Changing a nanobody against an NLP/P60 family secreted protein

The target is an NLP/P60 family secreted protein from Phycicoccus elongatus, or possibly one domain of it: MSGNKQKVLDYAYAQLGKPYIWGGEGPVGYDCSGLTLMAYKQIGVYMAHGSQWQYNNGTKIPLSQAQPGDLVFFGNSGPTNHHVGIYIGNGQMIHAPNSRTVVKISSIYYSGDLIQTVARY

The starting nanobody, numbered sequentially rather than by an antibody scheme, is: EVQLQASGGGLVQAGGSLRLSCAASRSLSDFLGHGWYRQAPGKQRELVASIARSGKTLYPDSVKGRFAISRDNAENTVYLQMNSLKPEDTAVYYCNTVDDLADEFWGQGTQVTVSS

Co-folded model of the target and the binder:
Amino acid sequence: MSGNKQKVLDYAYAQLGKPYIWGGEGPVGYDCSGLTLMAYKQIGVYMAHGSQWQYNNGTKIPLSQAQPGDLVFFGNSGPTNHHVGIYIGNGQMIHAPNSRTVVKISSIYYSGDLIQTVARY
Amino acid sequence: EVQLQASGGGLVQAGGSLRLSCAASRSLSDFLGHGWYRQAPGKQRELVASIARSGKTLYPDSVKGRFAISRDNAENTVYLQMNSLKPEDTAVYYCNTVDDLADEFWGQGTQVTVSS
């Protein structure tokens, strides 16, 4: 794993426990795509604040080849996805799930609608 | 809190079928999704089927076309239909569910043994 991707992961891990805030881009709290965009900002990579944009504008990799740092998506299809997380390996991700909880580690199978293609930046 | 009761395991010959059931103590509509996992001795637990609130299903290639997950909201039960069973499907099978805080809850396992 490259040193840049480790910085992305380090940022994401540091946000564990912070509240979900719709439209949030830190430092107090995040929504799902706010967390991902801020993590990648640490290495100078731009993302729009939107999980669909983040799917559409990354390199598409089959889920079977996912590596820590890749973005995982949830929904009916990649382009119409409603949620994004940062893959951390071993079938797990860091994400901001919804307004009732905090940035946390969850299984990528947590909601059952995992998109079988990840986005790599 | 939710309780999950898995049942339906057993011994079956290769090529046979089994249906596993996972009864939940609460309405299935309370959850983001449900899954069936399996763990063979010396291996990591792996997903074999999941179903989202929307009804979308996912299967790994190793079971696709042979296993089917379904749910019955009136009975608060999730099923795994396993067809064309192979000896490599031998494992302890677990059901799980995920609440609206993204927290997982697991049932106790049920043993499936497929003889050659």

All structures and binding effects described here come from computation, and none has been measured.

1. Problem: The binder's Leu32 in CDR1 rests on target Tyr110 and Ser111. Its Asp100 in CDR3 forms a salt bridge with target Arg100 and a backbone hydrogen bond to Asn98. What follows from changing Leu32 to Met and Asp100 to Tyr? Solution: The pair is predicted to bind more weakly, so the starting sequence remains the working design. Met32 keeps both contacts and Tyr100 keeps the backbone bond, but the salt bridge disappears. That loss is a plausible cause, though neither change is tested alone.

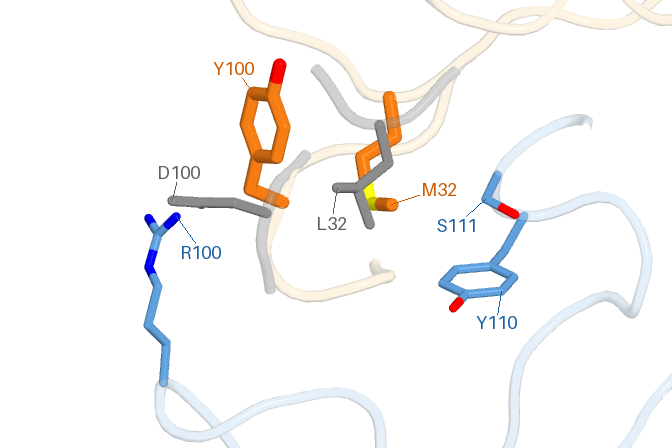
Leu32 to Met and Asp100 to Tyr beside target Arg100, Tyr110 and Ser111, with old side chains gray, new ones orange and target residues blue. Here and below, any dashes link polar atoms that lie close in one sampled model; a bond that most other predictions lack is treated as absent in the text.

2. Problem: Val98 in CDR3 lies against target Tyr110. What does Val98 to Trp do? Solution: The variant is predicted to bind much more weakly and is dropped. No reliable bound arrangement emerges, perhaps because the large indole ring cannot fit where valine sits.

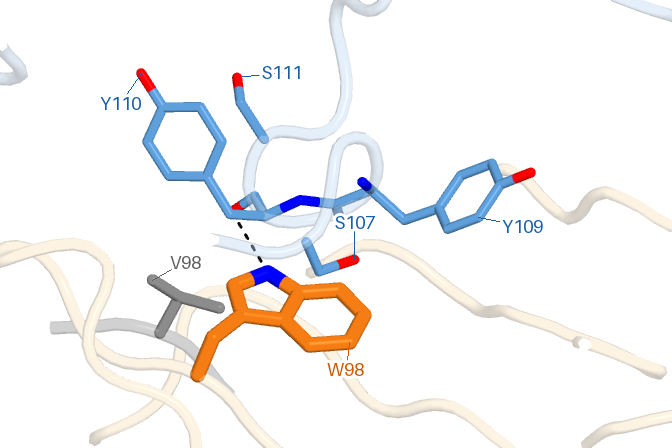
Val98 to Trp, with target Ser107, Tyr109, Tyr110 and Ser111.

3. Problem: Ala52 in CDR2 touches target Gly112 and Asp113. How does Ala52 to Ser fare? Solution: Predicted binding is about the same, and alanine stays. Ser52 meets Gly112 but not Asp113, suggesting that a small hydroxyl is tolerated without adding anything useful.

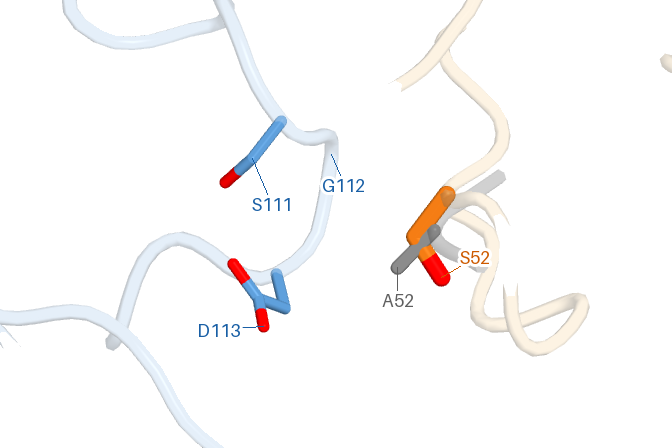
Ala52 to Ser, with target Ser111, Gly112 and Asp113.

4. Problem: Lys56 in CDR2 hydrogen-bonds to the backbone of target Gly75 and leans on Asp113. What is the effect of Lys56 to Gln? Solution: There is little difference in predicted binding, so lysine is retained. Gln56 still leans on Asp113 but loses the Gly75 bond. Neither that bond nor the positive charge seems essential.

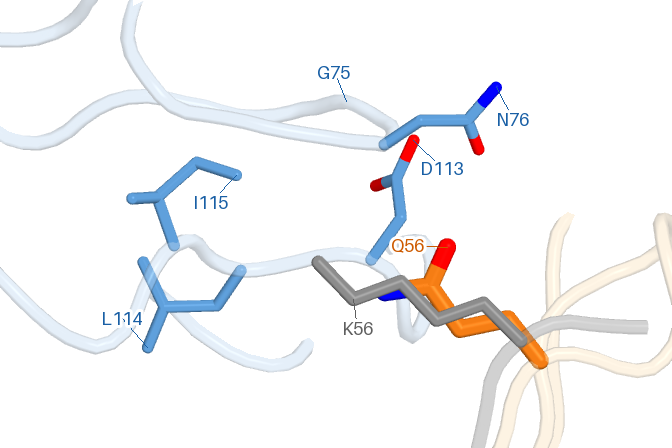
Lys56 to Gln, with target Gly75, Asn76 and Asp113.

5. Problem: Leu32 contacts target Tyr110 and Ser111, while Leu58 in CDR2 covers target Asp113 and Leu114. What about Leu32 to Asn with Leu58 to Phe? Solution: This variant is predicted to bind more weakly and is set aside. Asn32 keeps only Ser111, Phe58 shifts to target Leu63, Tyr109 and Gln116, and Lys56 leaves Asp113. The binder's Tyr37 and Ala102 gain hydrogen bonds to target Ser107 and Ser106, respectively, which apparently do not make up for the lost packing.

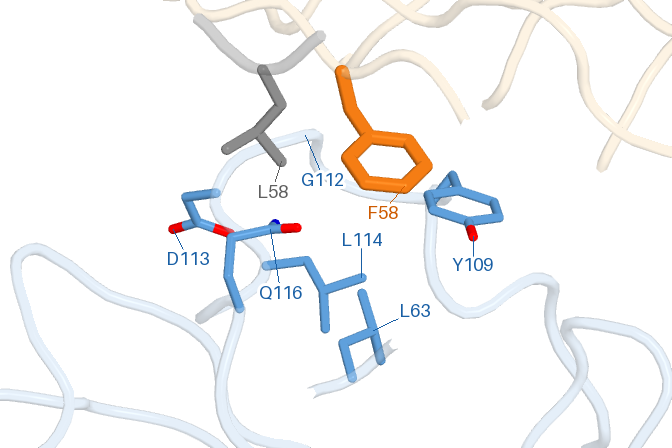
Leu58 to Phe, with target Leu63, Tyr109, Asp113, Leu114 and Gln116.

6. Problem: Leu32 sits on target Tyr110 and Ser111, and Ala52 on target Gly112 and Asp113. What comes of Leu32 to Glu with Ala52 to Val? Solution: The pair is predicted to bind far more weakly and is not kept. The complex cannot be modelled with confidence. A charge replacing nonpolar packing, a branched side chain crowding the target loop, or both could be responsible.

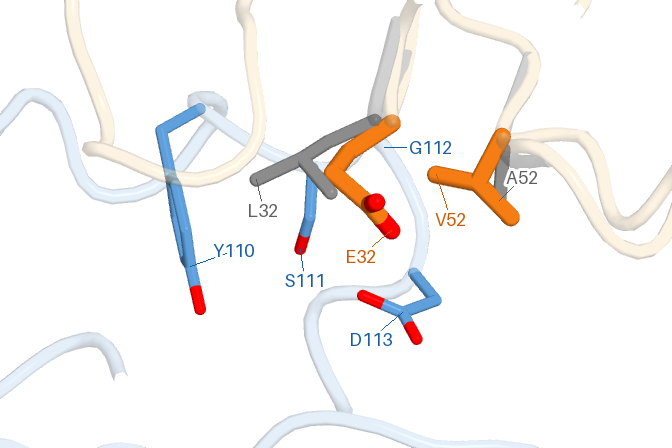
Leu32 to Glu and Ala52 to Val, laid onto the earlier pose beside target Tyr110, Ser111, Gly112 and Asp113.

7. Problem: Leu58 lies over target Asp113 and Leu114. What does Leu58 to Glu do alone? Solution: The nanobody is predicted to bind much more weakly, so leucine stays. No dependable pose is found. A carboxylate would probably repel Asp113 and make a poor partner for nonpolar Leu114.

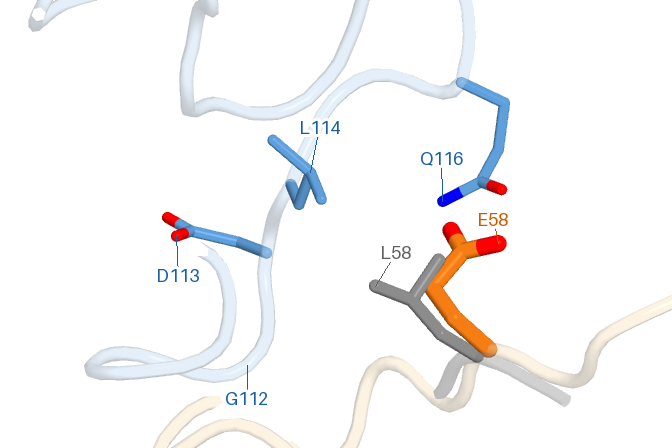
Leu58 to Glu, with target Gly112, Asp113, Leu114 and Gln116.

8. Problem: Ile51 in CDR2 only grazes target Ser111 and Gly112. How does Ile51 to Val compare? Solution: Predicted binding is essentially unchanged, and the change is not adopted. Val51 just brushes Gly112. Removing one carbon so peripheral to the interface probably matters little.

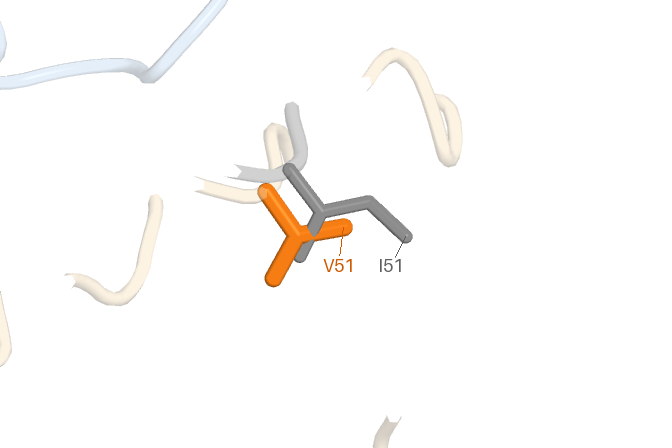
Ile51 to Val, with no target residue near enough to draw.

9. Problem: Leu32 meets target Tyr110 and Ser111, and Ala52 meets target Gly112 and Asp113. What happens with Leu32 to Glu and Ala52 to Thr? Solution: This combination is predicted to bind far more weakly and is discarded. Its placement on the target is uncertain. Glu32 is shared with round 6, but threonine is branched like valine, so either position could still be the cause.

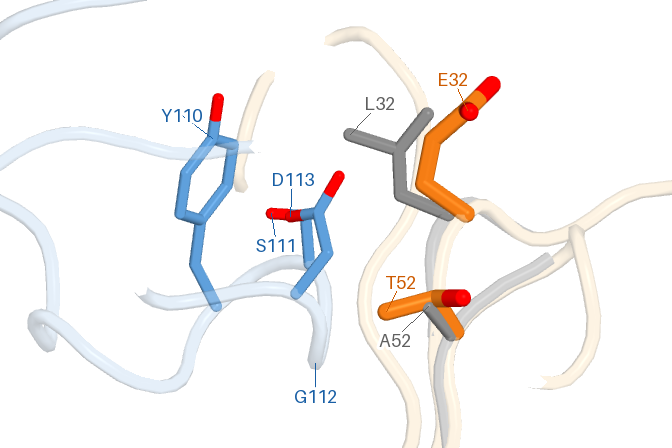
Leu32 to Glu and Ala52 to Thr, laid onto the earlier pose beside target Tyr110, Ser111, Gly112 and Asp113.

10. Problem: His34 in CDR1 has no consistent target contact. Leu101 in CDR3 rests on target Arg100 and Thr101, and its backbone hydrogen-bonds to Lys104. What results from His34 to Gly with Leu101 to Arg? Solution: The pair is predicted to bind more tightly and becomes the working design. Gly34 also makes no consistent contact, and Arg101 keeps only the backbone bond. However, the binder's Asp100 now packs against target Arg100, and Ala102 adds a backbone bond to target Lys104. CDR3 may be settling more snugly, but the credit cannot be given to either change alone.

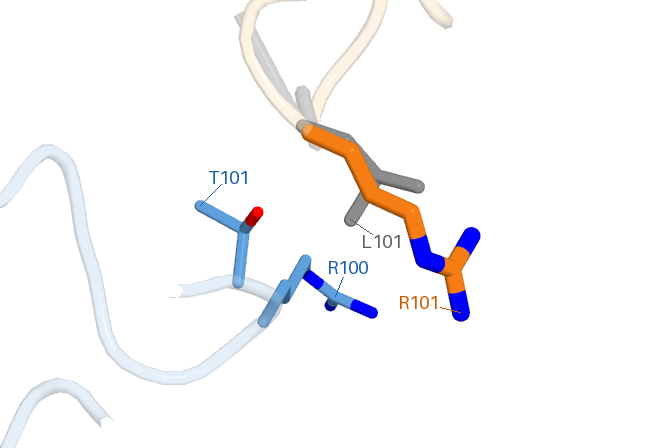
Leu101 to Arg, with target Arg100 and Thr101.

11. Problem: In the working design, Leu58 rests on target Leu114. What does Leu58 to Arg do? Solution: It is predicted to bind more weakly and is not carried forward. Arg58 touches Asp113 and hydrogen-bonds to the Leu114 backbone. Lys56 leaves Asp113 and trades its bond to the target's Gly75 backbone for one to Asn76, while Leu32 loses target Ser111. The long, charged side chain seems to disturb neighboring contacts that leucine allows.

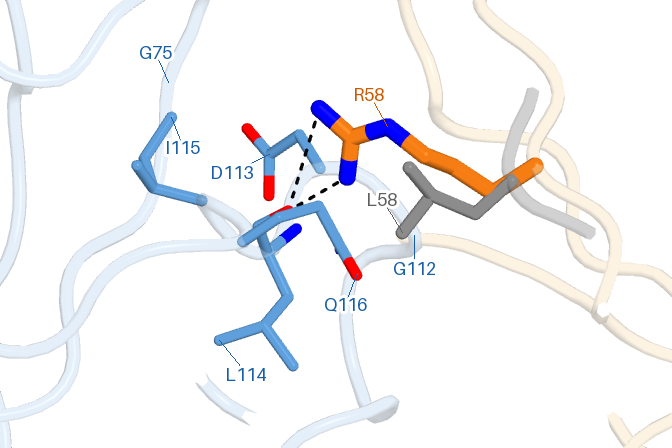
Leu58 to Arg, with target Gly75, Asp113, Leu114 and Gln116.

12. Problem: Leu58 contacts target Leu114, and the backbone of Arg101 bonds to target Lys104. How do Leu58 to Ile and Arg101 to Gly fare together? Solution: The variant is predicted to bind much more weakly, and both changes are dropped. Yet Ile58 still meets Leu114, Gly101 bonds to target Thr101 as well as Lys104, and the binder's Glu104 gains a bond to the target's Ser107 backbone. These contacts do not explain the result. Glycine may loosen CDR3, or isoleucine may fit less well.

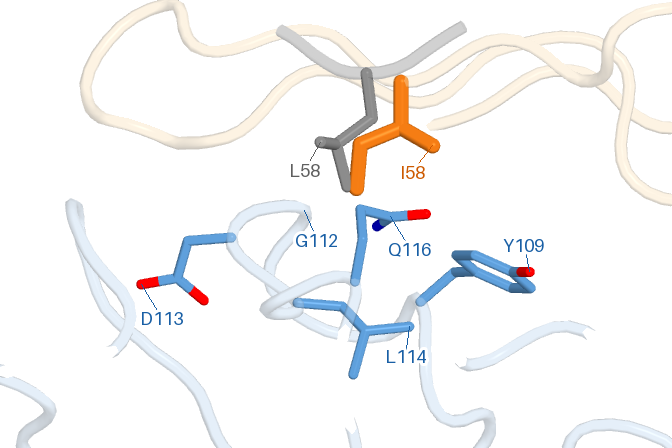
Leu58 to Ile, with target Tyr109, Asp113, Leu114 and Gln116.

13. Problem: Gly33 in CDR1 skims target Tyr110 and Ser111, and Asp103 in CDR3 forms a salt bridge with target Lys104. What follows from Gly33 to His with Asp103 to Trp? Solution: The pair is predicted to bind far more weakly and is rejected. No convincing complex is obtained. Tryptophan cannot form the salt bridge and histidine may crowd the target loop, but their effects cannot be separated.

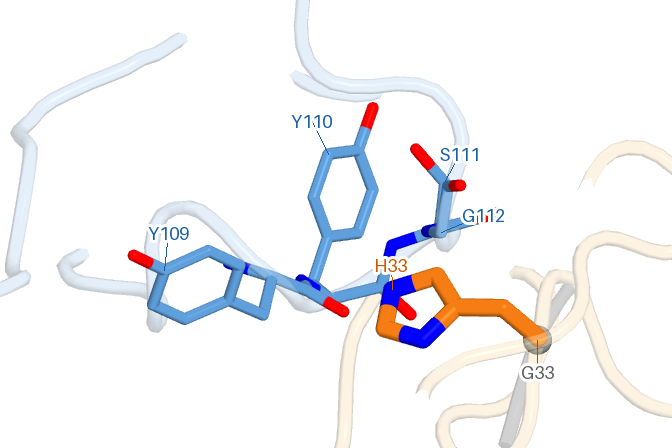
Gly33 to His, laid onto the earlier pose beside target Tyr109, Tyr110, Ser111 and Gly112.

14. Problem: Lys56 bonds to the target's Gly75 backbone and touches Asp113, while Asp103 pairs with target Lys104. What about Lys56 to Ala with Asp103 to Glu? Solution: This variant is predicted to bind more weakly, so the working design stands. Glu103 preserves the salt bridge and Leu58 gains target Tyr109 and Gln116, but Ala56 merely brushes Gly112. Since glutamine was tolerated at 56, reach toward Asp113 may matter more than charge, although the longer Glu103 could also contribute.

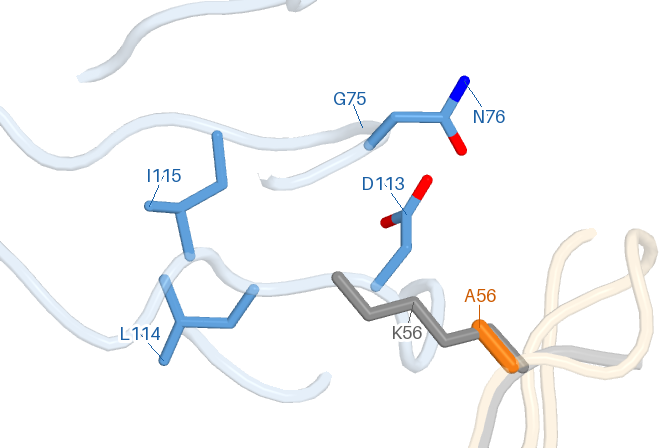
Lys56 to Ala, with target Gly75, Asn76 and Asp113.

15. Problem: Ala52 lies against target Gly112 and Asp113, and Leu58 against target Leu114. What comes of Ala52 to Phe with Leu58 to Ile? Solution: The pair is predicted to bind much more weakly and is left behind. The binder shifts, with Phe52 on target Tyr109, Ser111 and Gly112 and Ile58 making no lasting contact. Lys56 moves from Gly75 and Asp113 to Gly112, Leu32 loses Ser111, and the binder's Tyr37 bonds to target Ser107. The ring may force the shift, but Ile58, also present in round 12, could share the blame.

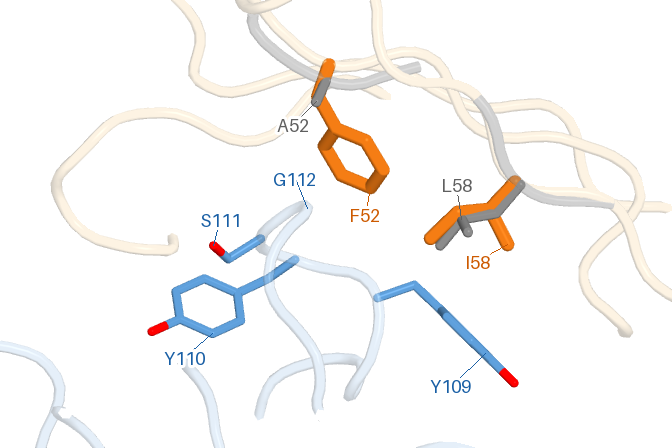
Ala52 to Phe and Leu58 to Ile, with the old binder laid onto the new pose beside target Tyr109, Tyr110, Ser111 and Gly112.

16. Problem: Gly33 makes only glancing contact with target Tyr110 and Ser111. What does Gly33 to Ser do? Solution: The nanobody is predicted to bind more tightly, and this becomes the working design. Ser33 hydrogen-bonds to the Tyr110 backbone and rests on Ser111, while Arg101 gains a bond to the backbone of target Arg100. Serine appears small enough to fit where histidine may not, and polar enough to engage the exposed backbone.

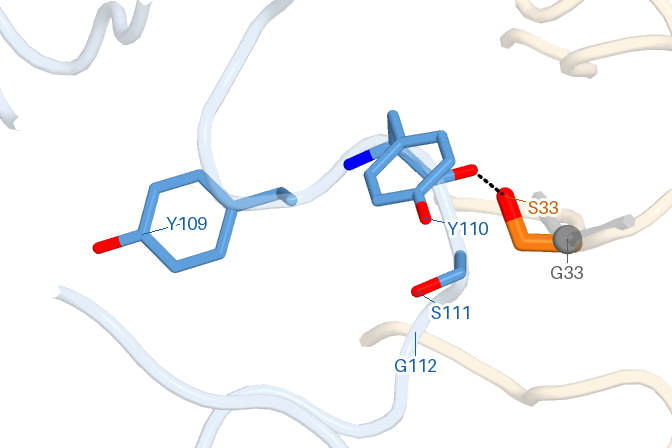
Gly33 to Ser, with target Tyr109, Tyr110, Ser111 and Gly112.

17. Problem: In CDR2, Ser50 lightly touches target Gly112, and Arg53 lightly touches target Ser111. What is the effect of Ser50 to His with Arg53 to Phe? Solution: The variant is predicted to bind far more weakly and is not kept. His50 meets target Tyr109 and Gly112 and bonds to the Ser111 backbone, while Phe53 finds no regular partner. Leu58 swaps target Leu114 for Tyr109, and Ala102 loses its hold on target Lys104, though the binder's Glu104 bonds to the target's Ser107 backbone. The new contacts may come at the expense of more valuable ones.

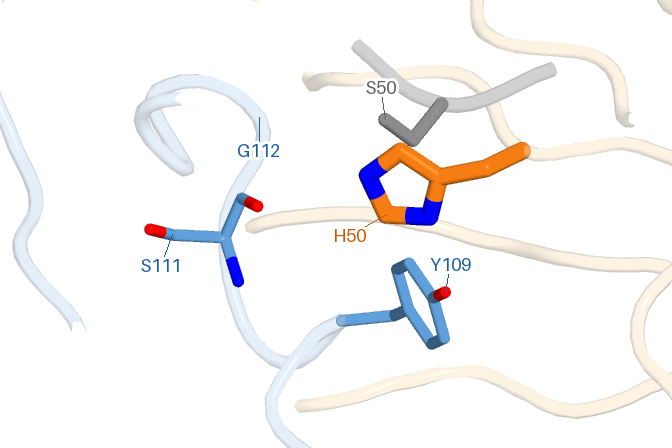
Ser50 to His, with target Tyr109, Ser111 and Gly112.

18. Problem: Leu32 rests on target Tyr110 and Ser111, and Leu58 on target Asp113 and Leu114. How do Leu32 to Gly and Leu58 to Phe fare? Solution: Together they are predicted to bind much more weakly, leaving the working design unchanged. Gly32 makes no stable contact, and Phe58 moves to target Tyr109 and Gln116. Lys56 loses Asp113 and Ala102 stops packing on target Lys104, while the binder's Glu104 bonds to the target's Ser107 backbone. As in round 5, giving up both leucines' packing is the likely cost.

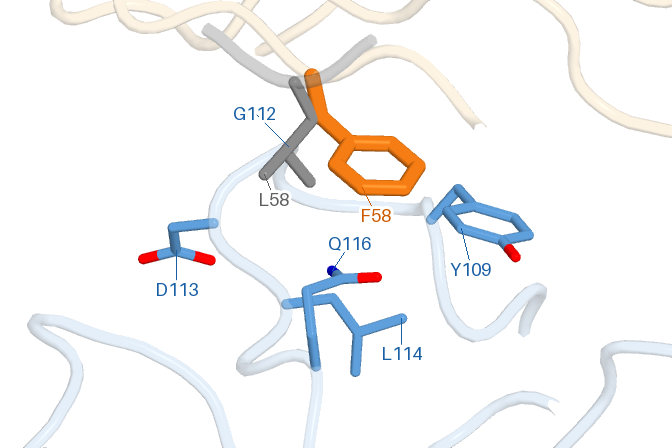
Leu58 to Phe, with target Tyr109, Asp113, Leu114 and Gln116.

The best design comes from round 16 and carries Gly33 to Ser, His34 to Gly and Leu101 to Arg. It has a confidently modelled interface and is predicted to bind far more tightly than the starting nanobody.

Its sequence is: EVQLQASGGGLVQAGGSLRLSCAASRSLSDFLSGGWYRQAPGKQRELVASIARSGKTLYPDSVKGRFAISRDNAENTVYLQMNSLKPEDTAVYYCNTVDDRADEFWGQGTQVTVSS

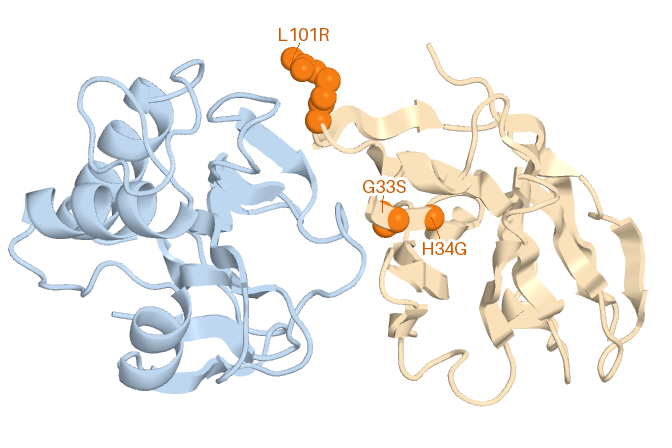
The whole final complex, with the target pale blue, the binder pale orange and side chains that differ from the start as orange spheres.

The predictions favor a binder that fits closely around the target loop from Tyr109 to Leu114. That means modest nonpolar side chains: Leu47 on Tyr109, Leu32, Val98 and Ala102 on Tyr110, and Leu58 on Asp113 and Leu114. Position 33 benefits from a small hydrogen-bonding serine, position 52 accepts alanine or serine, and position 56 accepts lysine or glutamine reaching Asp113. In CDR3, the favored design pairs Asp100 with target Arg100 and Asp103 with target Lys104, with backbone bonds from Arg101 and Ala102 to Lys104. Arg101 is supported only in combination with Gly34.

The predictions argue against tryptophan at 98 and either charge at 58. Less certainly, because these were paired changes, they discourage replacing Leu32, removing the CDR3 acids, or adding bulk at 33, 50 and 52. Extra contacts appear to help only when the existing fit survives.